Interviewer: How does a binder grip a site that mixes positive charges, greasy side chains and exposed loop backbone? That is the problem posed by this NlpC/P60 domain-containing protein from the Patescibacteria group.

The target is: MNDKEKLVFFAKQNLGKPYKYGAKPSEAPKTFDCSSFVQYIYKKVGIALPRTALEQAHLGKKVKPKREYLQIGDLIFIKGMVGRYNEEFPQGIGHVAMYIGDGKIIQAKYQKNKNGSDGGKVQVDSVAKIINRKNLVVIKRII

The starting 69-residue minibinder is: DLSGYKMSPEDRKEYIEMSKGFIAFSKELRQEYKDGELSEEEFNQIYQDDGIDQYYGFLKALKERLEQQ

Co-folded model of the target and the binder:
């Protein structure tokens, strides 16, 4: 019933939905990119986030990048080949994932299936894959 | 493969920027690996997740946009 429990509930309702680079907010909840997914699930708990991962990275309280400090709802921002830059984040922000507890993140990302077909989707992954990644930029807590 | 599609100037600019971005990202990451800053597993994970997958996700979206115009 609390807002963190609602975030997880609404995020998981979207598991398996397709990833689309540059998905418009009007295409939610049919399809998402990384930051429109985060925007959508935070909207379900009454919090309006901006469209891009770079803009989202400016919000909230900074969290130390260690597993023990993570709380449900924490947003993990990373640098990739795509991304937007500004003076605060000159290395760029290209992707965002949300911590959902129990050592897990949920994210909308592109990937290929084993047979080469489009496997891009909202998916759950271990936080261990991202928490120590060298291109992690910042973690932010909004709630 | 985007051959045979007519791109607007805006789409062409975006395509060129993204292609250059992938090349720059790949060169930087390979240099970090050569310098010993990344293990082979770390390099492969970042290159796949944050390079190749992001670039192909963009290419797929661009292709779909060009097919629908």
């Amino acid at each position: 019933m609390n807002d963190k429990e609602k975030l997880v509930f609404f995020a998981k309702q979207n598991l398996g939905k397709p990833y689309k680079y540059g998905a418009k907010p009007s295409e939610a909840p049919k399809t998402f990119d990384c930051s429109s997914f985060v925007q959508y699930i935070y909207k379900k708990v009454g919090i309006a986030l901006p469209r891009t991962a770079l803009e989202q990275a400016h919000l909230g309280k900074k969290v130390k990048p260690k597993r023990e400090y993570l709380q449900i709802g924490d947003l993990i921002f990373i640098k990739g080949m795509v991304g937007r830059y500004n003076e605060e984040f000159p290395q760029g922000i290209g992707h965002v994932a949300m911590y959902i507890g129990d050592g897990k993140i949920i994210q909308a990302k592109y990937q290929k299936n084993k047979n080469g077909s489009d496997g891009g989707k909202v998916q759950v992954d271990s936080v261990a894959k991202i928490i120590n990644r060298k291109n992690l930029v910042v973690i932010k807590r909004i709630i | 493969d985007l051959s045979g599609y007519k791109m607007s100037p805006e789409d062409r600019k975006e395509y060129i920027e993204m292609s250059k971005g992938f090349i720059a990202f790949s060169k930087e990451l390979r240099q970090e690996y050569k310098d010993g800053e990344l293990s082979e597993e770390e390099f492969n994970q970042i290159y796949q997740d944050d390079g190749i997958d992001q670039y192909y996700g963009f290419l797929k979206a661009l292709k779909e946009r060009l097919e629908q115009q």

Designer: Its two helices offer acids to the target's K79, K109 and R133, and gather hydrophobic side chains around target M81. All structures and binding effects here are computed, not measured. Each mutant is compared with the template, the best design so far.

Interviewer: Binder F58 rests against target Y21. How would you categorise F58Y?

Designer: Strongly affinity-reducing, by prediction. No reliable bound arrangement emerges, so contacts cannot explain the cost of the added hydroxyl.

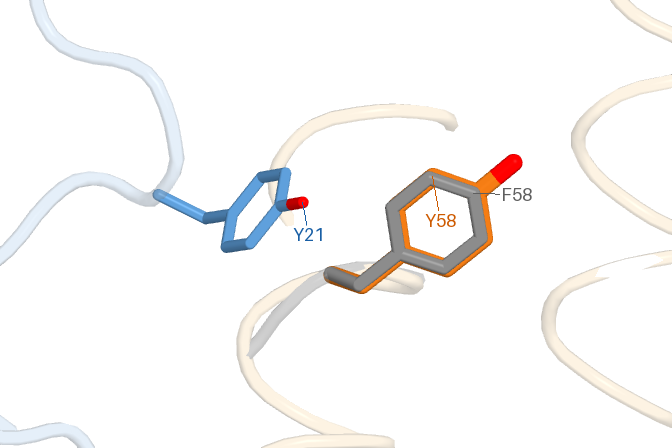
F58Y beside target Y21, with the old side chain gray, the new one orange and the target blue. Here and below, any dashes link polar atoms that lie close in one sampled model; some don't hold up in repeat predictions, and the text doesn't count them.

Interviewer: Binder F25 lies against target G80 and M81, Q45 hydrogen-bonds to K129's backbone and touches R133, and G51 grazes M81. What does F25L/Q45E/G51L do to affinity?

Designer: Predicted affinity drops sharply. L25 meets target K79 and M81, L51 only brushes M81, and E45 has no lasting partner. Binder D49 loses its salt bridge to K109, while D50 and Q54 lose hydrogen bonds to the backbone of M81 and V82, respectively. Helix 2 may shift, but no single swap can be blamed.

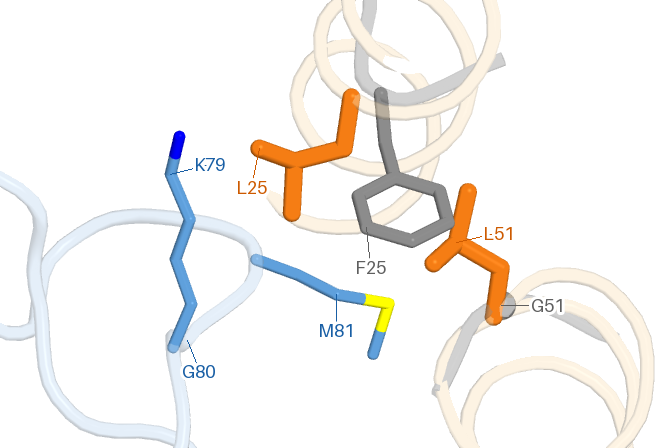
F25L/G51L near target K79, G80 and M81.

Interviewer: Binder Q54 hydrogen-bonds to the backbone of target M81 and V82, K60 pairs with D118, and G51 skims M81. Does binding rise with G51L/Q54E/K60Y?

Designer: No, it is predicted to fall steeply, with no trustworthy pose. Disrupted polar pairings are a possible cause.

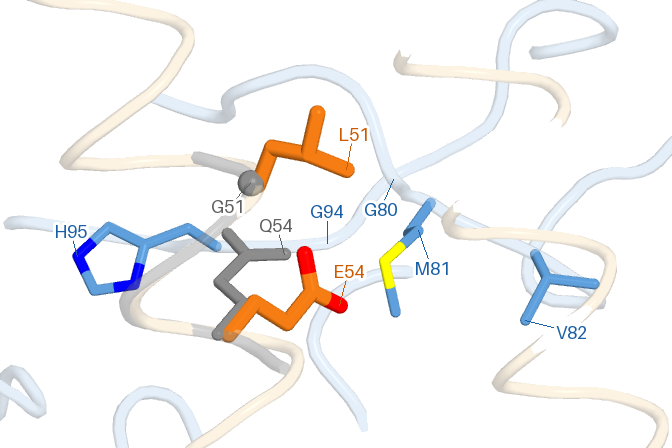
G51L/Q54E near target G80, M81, V82, G94 and H95.

Interviewer: Binder Y56 leans on target Y110. How do you class Y56N?

Designer: As heavily affinity-reducing in the prediction. The binder's placement is uncertain, and the ring may be needed in this particular sequence.

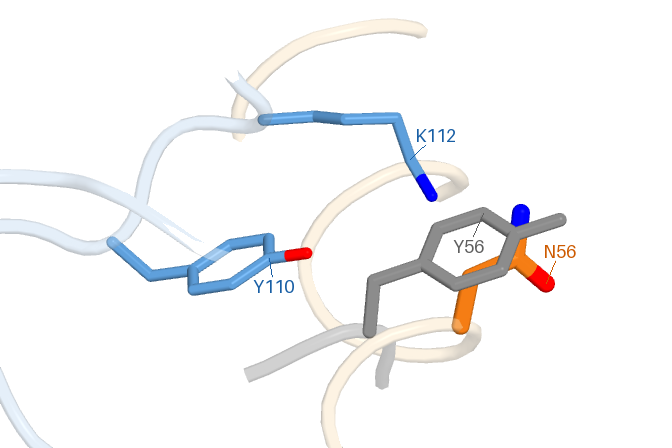
Y56N beside target Y110 and K112.

Interviewer: What is the effect of G51L alone, where the glycine just reaches target M81?

Designer: Computed affinity decreases. L51 now presses against M81, and binder E32 meets target K134, but Q54 loses its packing and hydrogen bond with target V82. The extra bulk probably nudges Q54 out of place.

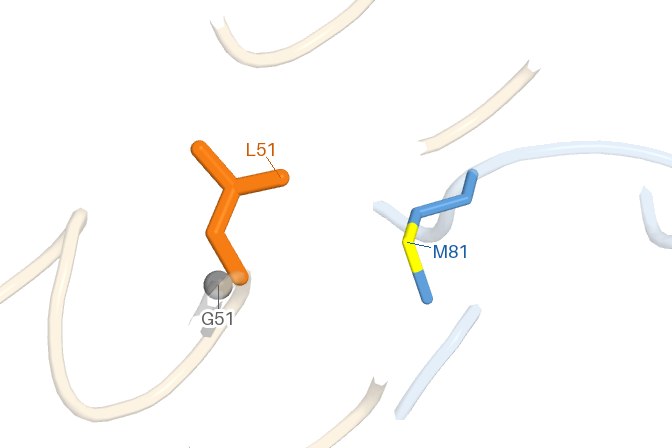
G51L beside target M81.

Interviewer: Binder G21 also makes only glancing contact with target M81. Does binding rise after G21R?

Designer: Yes, predicted binding rises, and this mutant becomes the template. R21 hydrogen-bonds to the backbone of target M81, V82 and G83 and lies against V82, while binder D49 gains packing with R133. Arginine's reach and hydrogen-bond donors probably suit the loop's exposed carbonyls.

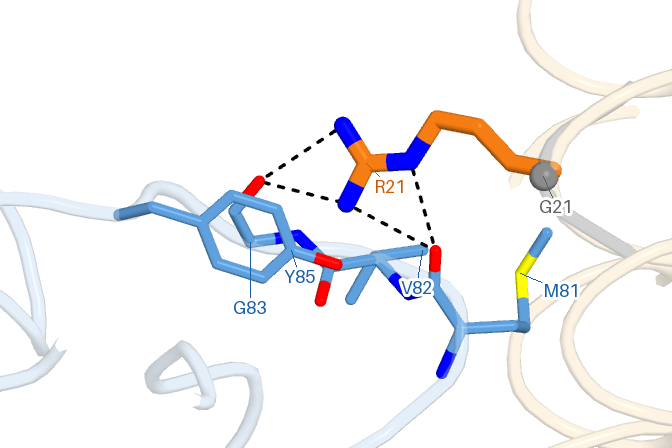
G21R near target M81, V82, G83 and Y85.

Interviewer: Binder E28 pairs with target K79, E42 grazes K134, and Y56 now contacts Y110 and K112. Which category fits E28A/E42V/Y56M?

Designer: Severely affinity-reducing, as modelled. No dependable complex appears. Removing a salt bridge or an aromatic contact could contribute, but the effects cannot be separated.

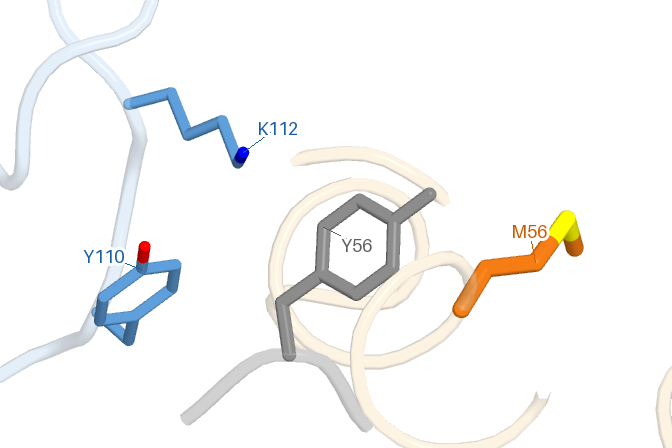
Y56M laid onto the template's pose, near target Y110 and K112.

Interviewer: Binder R21 holds the target backbone from M81 to G83, E42 brushes K134, and G57 skims Y21 and Y110. How does R21Q/E42F/G57A affect affinity?

Designer: Expected affinity decreases greatly, and the pose is unresolved. Glutamine may be too short to replace arginine, though either other swap could be responsible.

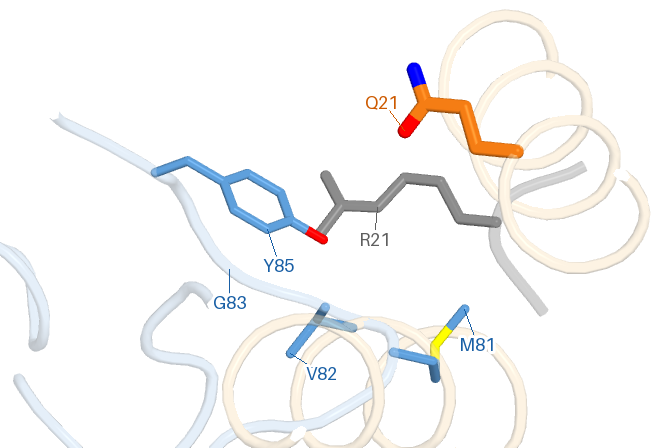
R21Q laid onto the template's pose, near target M81, V82, G83 and Y85.

Interviewer: With R21 present and binder Y56 against target Y110 and K112, does Y56N raise binding?

Designer: No, predicted binding again falls sharply, without a credible pose. R21 apparently cannot offset this swap.

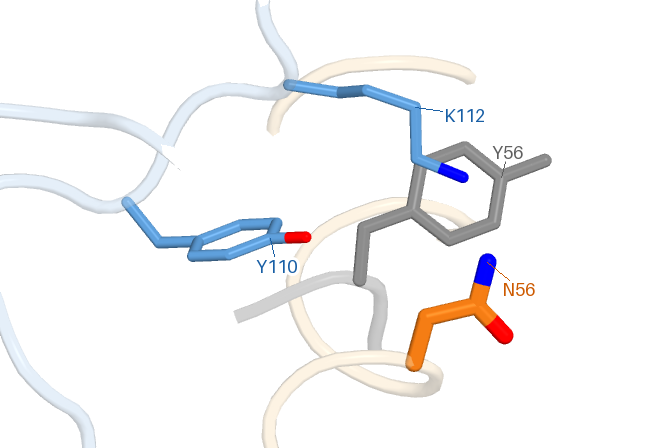
Y56N near target Y110 and K112.

Interviewer: Binder Q54 both touches and hydrogen-bonds to target M81 and V82. How would you categorise Q54E alone?

Designer: Strongly affinity-reducing, by computation. There is no reliable structure to inspect, but charged glutamate lacks glutamine's amide donor and would probably sit poorly against backbone carbonyls.

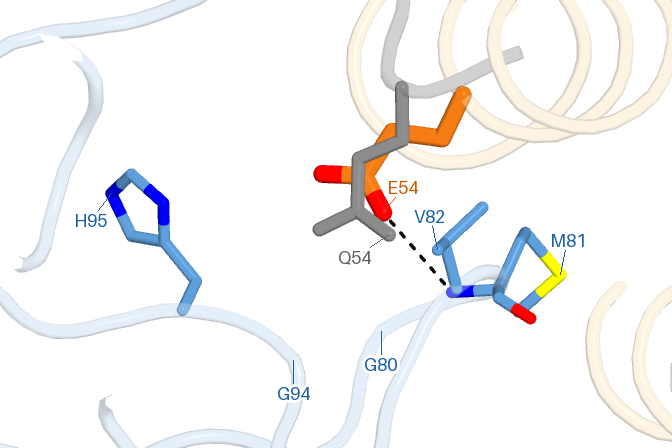
Q54E near target G80, M81, V82, G94 and H95.

Interviewer: Binder R21 grips the target's M81 loop, E28 pairs with K79, and D49 with K109 and R133. What effect does R21Y/E28A/D49M have?

Designer: Modelled affinity plunges, and the binder finds no clear placement. Stripping acids from opposite a basic surface is plausibly costly, as is losing the arginine.

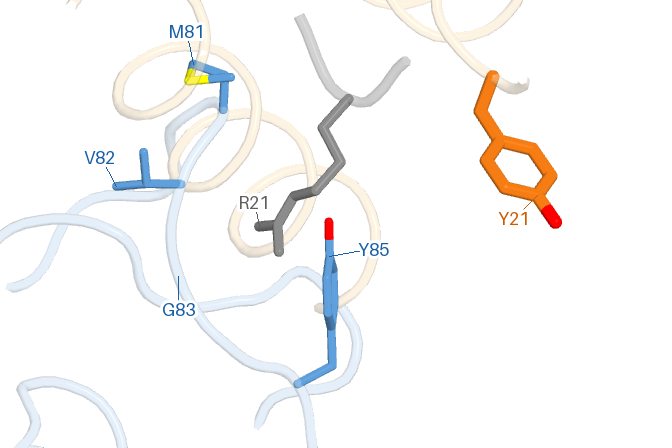
R21Y laid onto the template's pose, near target M81, V82, G83 and Y85.

Interviewer: D49E keeps the charge of the binder aspartate bridging target K109 and R133. Does binding rise?

Designer: No, it falls a long way in the prediction, leaving no convincing pose. Charge alone seems insufficient, as the extra methylene may misplace the carboxylate.

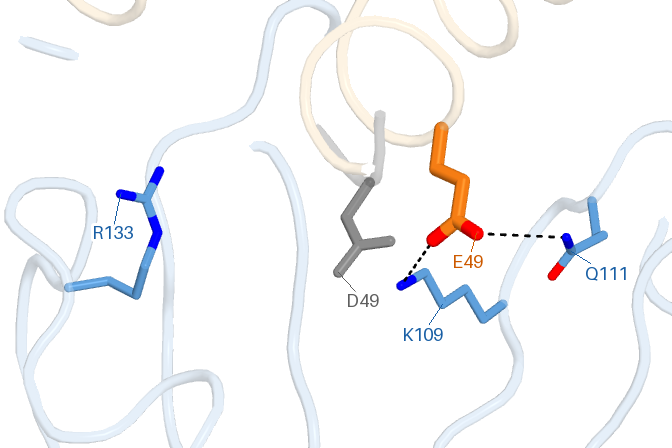
D49E near target K109, Q111 and R133.

Interviewer: Binder E32 has no stable target partner, Y56 touches Y110 and K112, and F58 touches target Y21. How do you class E32M/Y56N/F58Y?

Designer: Affinity-enhancing, by prediction, so all three swaps join R21 in the template. M32 only grazes target K134, N56 contacts Y110, and Y58 contacts Y21. Binder E42 gains a salt bridge to K134, Q54 meets G80, and K60 meets Y110, while M18 leaves Y21.

Yet Y56N alone fares far worse on the same template, as does F58Y on the starting design. Together the swaps may reseat the helices, but the contacts don't explain the reversal, and no mutant isolates E32M.

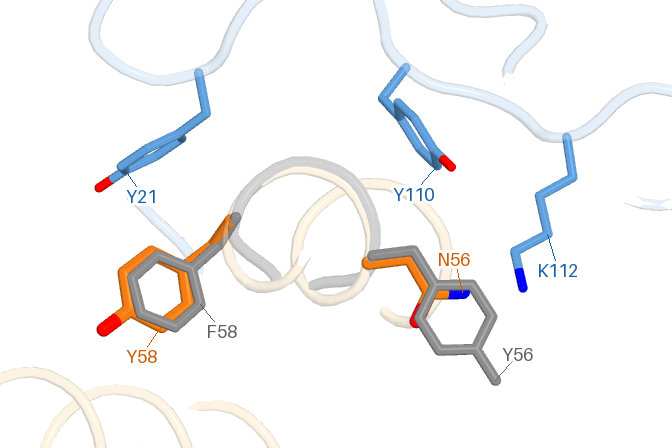
Y56N/F58Y near target Y21, Y110 and K112.

Interviewer: Binder D49 bridges target K109 and R133, G57 brushes Y21 and Y110, and Y58 rests on Y21. What does D49T/G57S/Y58S do to affinity?

Designer: Predicted affinity decreases drastically, with no settled pose. Losing the acid and losing the ring are both plausible causes.

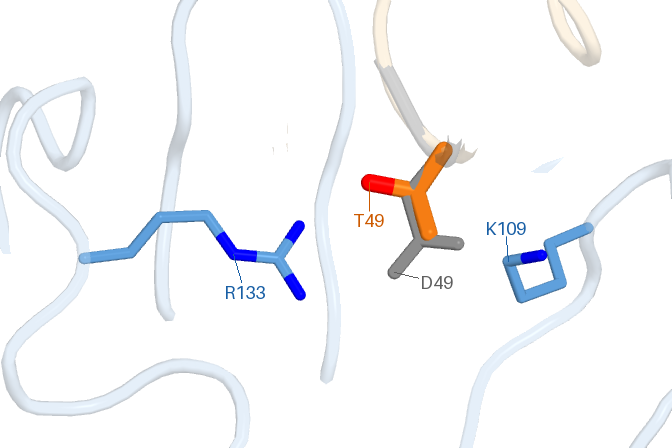
D49T laid onto the template's pose, near target K109 and R133.

Interviewer: Binder F22 touches target M81, Q45 engages K129's backbone and R133, and Y58 meets Y21. Does F22H/Q45M/Y58T increase binding?

Designer: No, computed binding drops steeply, and the complex is uncertain. Poorer hydrophobic cover and a missing hydrogen bond may both matter.

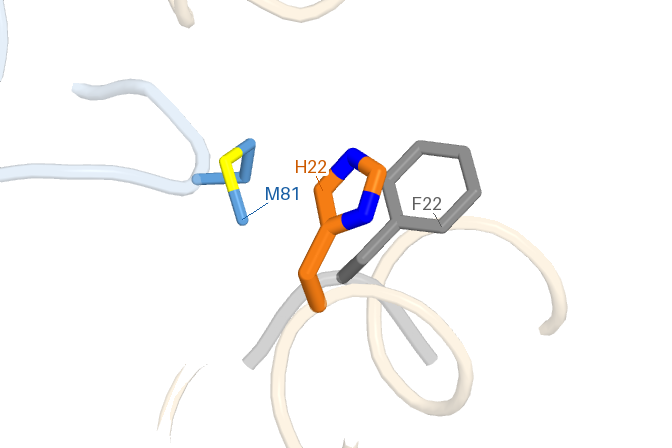
F22H laid onto the template's pose, beside target M81.

Interviewer: L38, in the binder's loop, lies against target K134. What is the effect of L38F?

Designer: Predicted affinity decreases. F38 keeps that contact, but binder D53 leaves target Q111, and K60 loses Y110 and its salt bridge to D118. The larger ring may tilt the binder, loosening distant contacts.

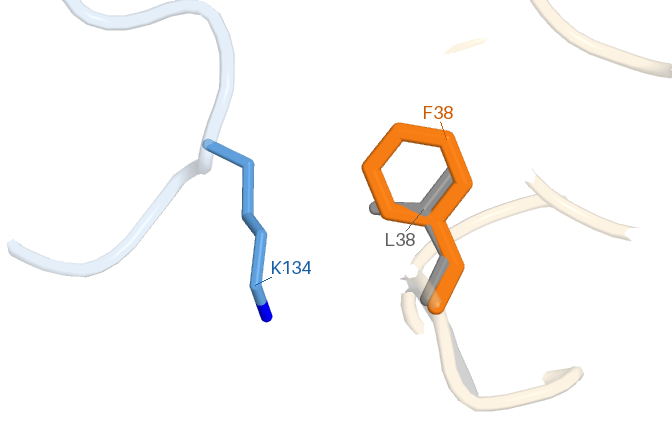
L38F beside target K134.

Interviewer: Which design is best overall?

Designer: G21R/E32M/Y56N/F58Y, which has a confidently modelled interface and is predicted to bind far better than the start.

Its sequence is: DLSGYKMSPEDRKEYIEMSKRFIAFSKELRQMYKDGELSEEEFNQIYQDDGIDQYNGYLKALKERLEQQ

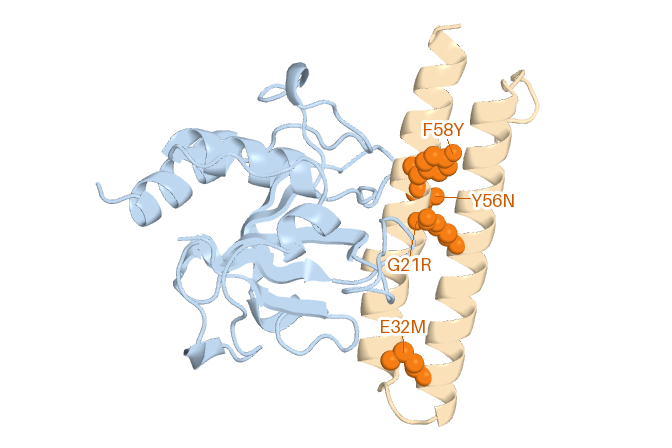
The whole final complex, with the target pale blue, the binder pale orange and the side chains changed by G21R/E32M/Y56N/F58Y as orange spheres.

Interviewer: So what does this target want from a binder?

Designer: At the target's M81 loop, the predictions favor hydrophobic cover from binder M18, F22, F25 and Y55, plus hydrogen bonds to the backbone from D50, Q54 and R21, which retains only its G83 bond in the final design. They favor acids facing the target's bases: E28 at K79, E42 at K134, and D49, D50 and D53 around K109 and R133. An aromatic at binder position 58 covers target Y21, and K60 pairs with D118. Many of these roles rest on modelled contacts rather than isolated swaps.

The predictions disfavor lengthening D49, making Q54 acidic, or adding bulk through G51L or L38F. They favor N56 and Y58 only in combination, alongside M32 and R21, so a swap is best judged in the sequence that will carry it.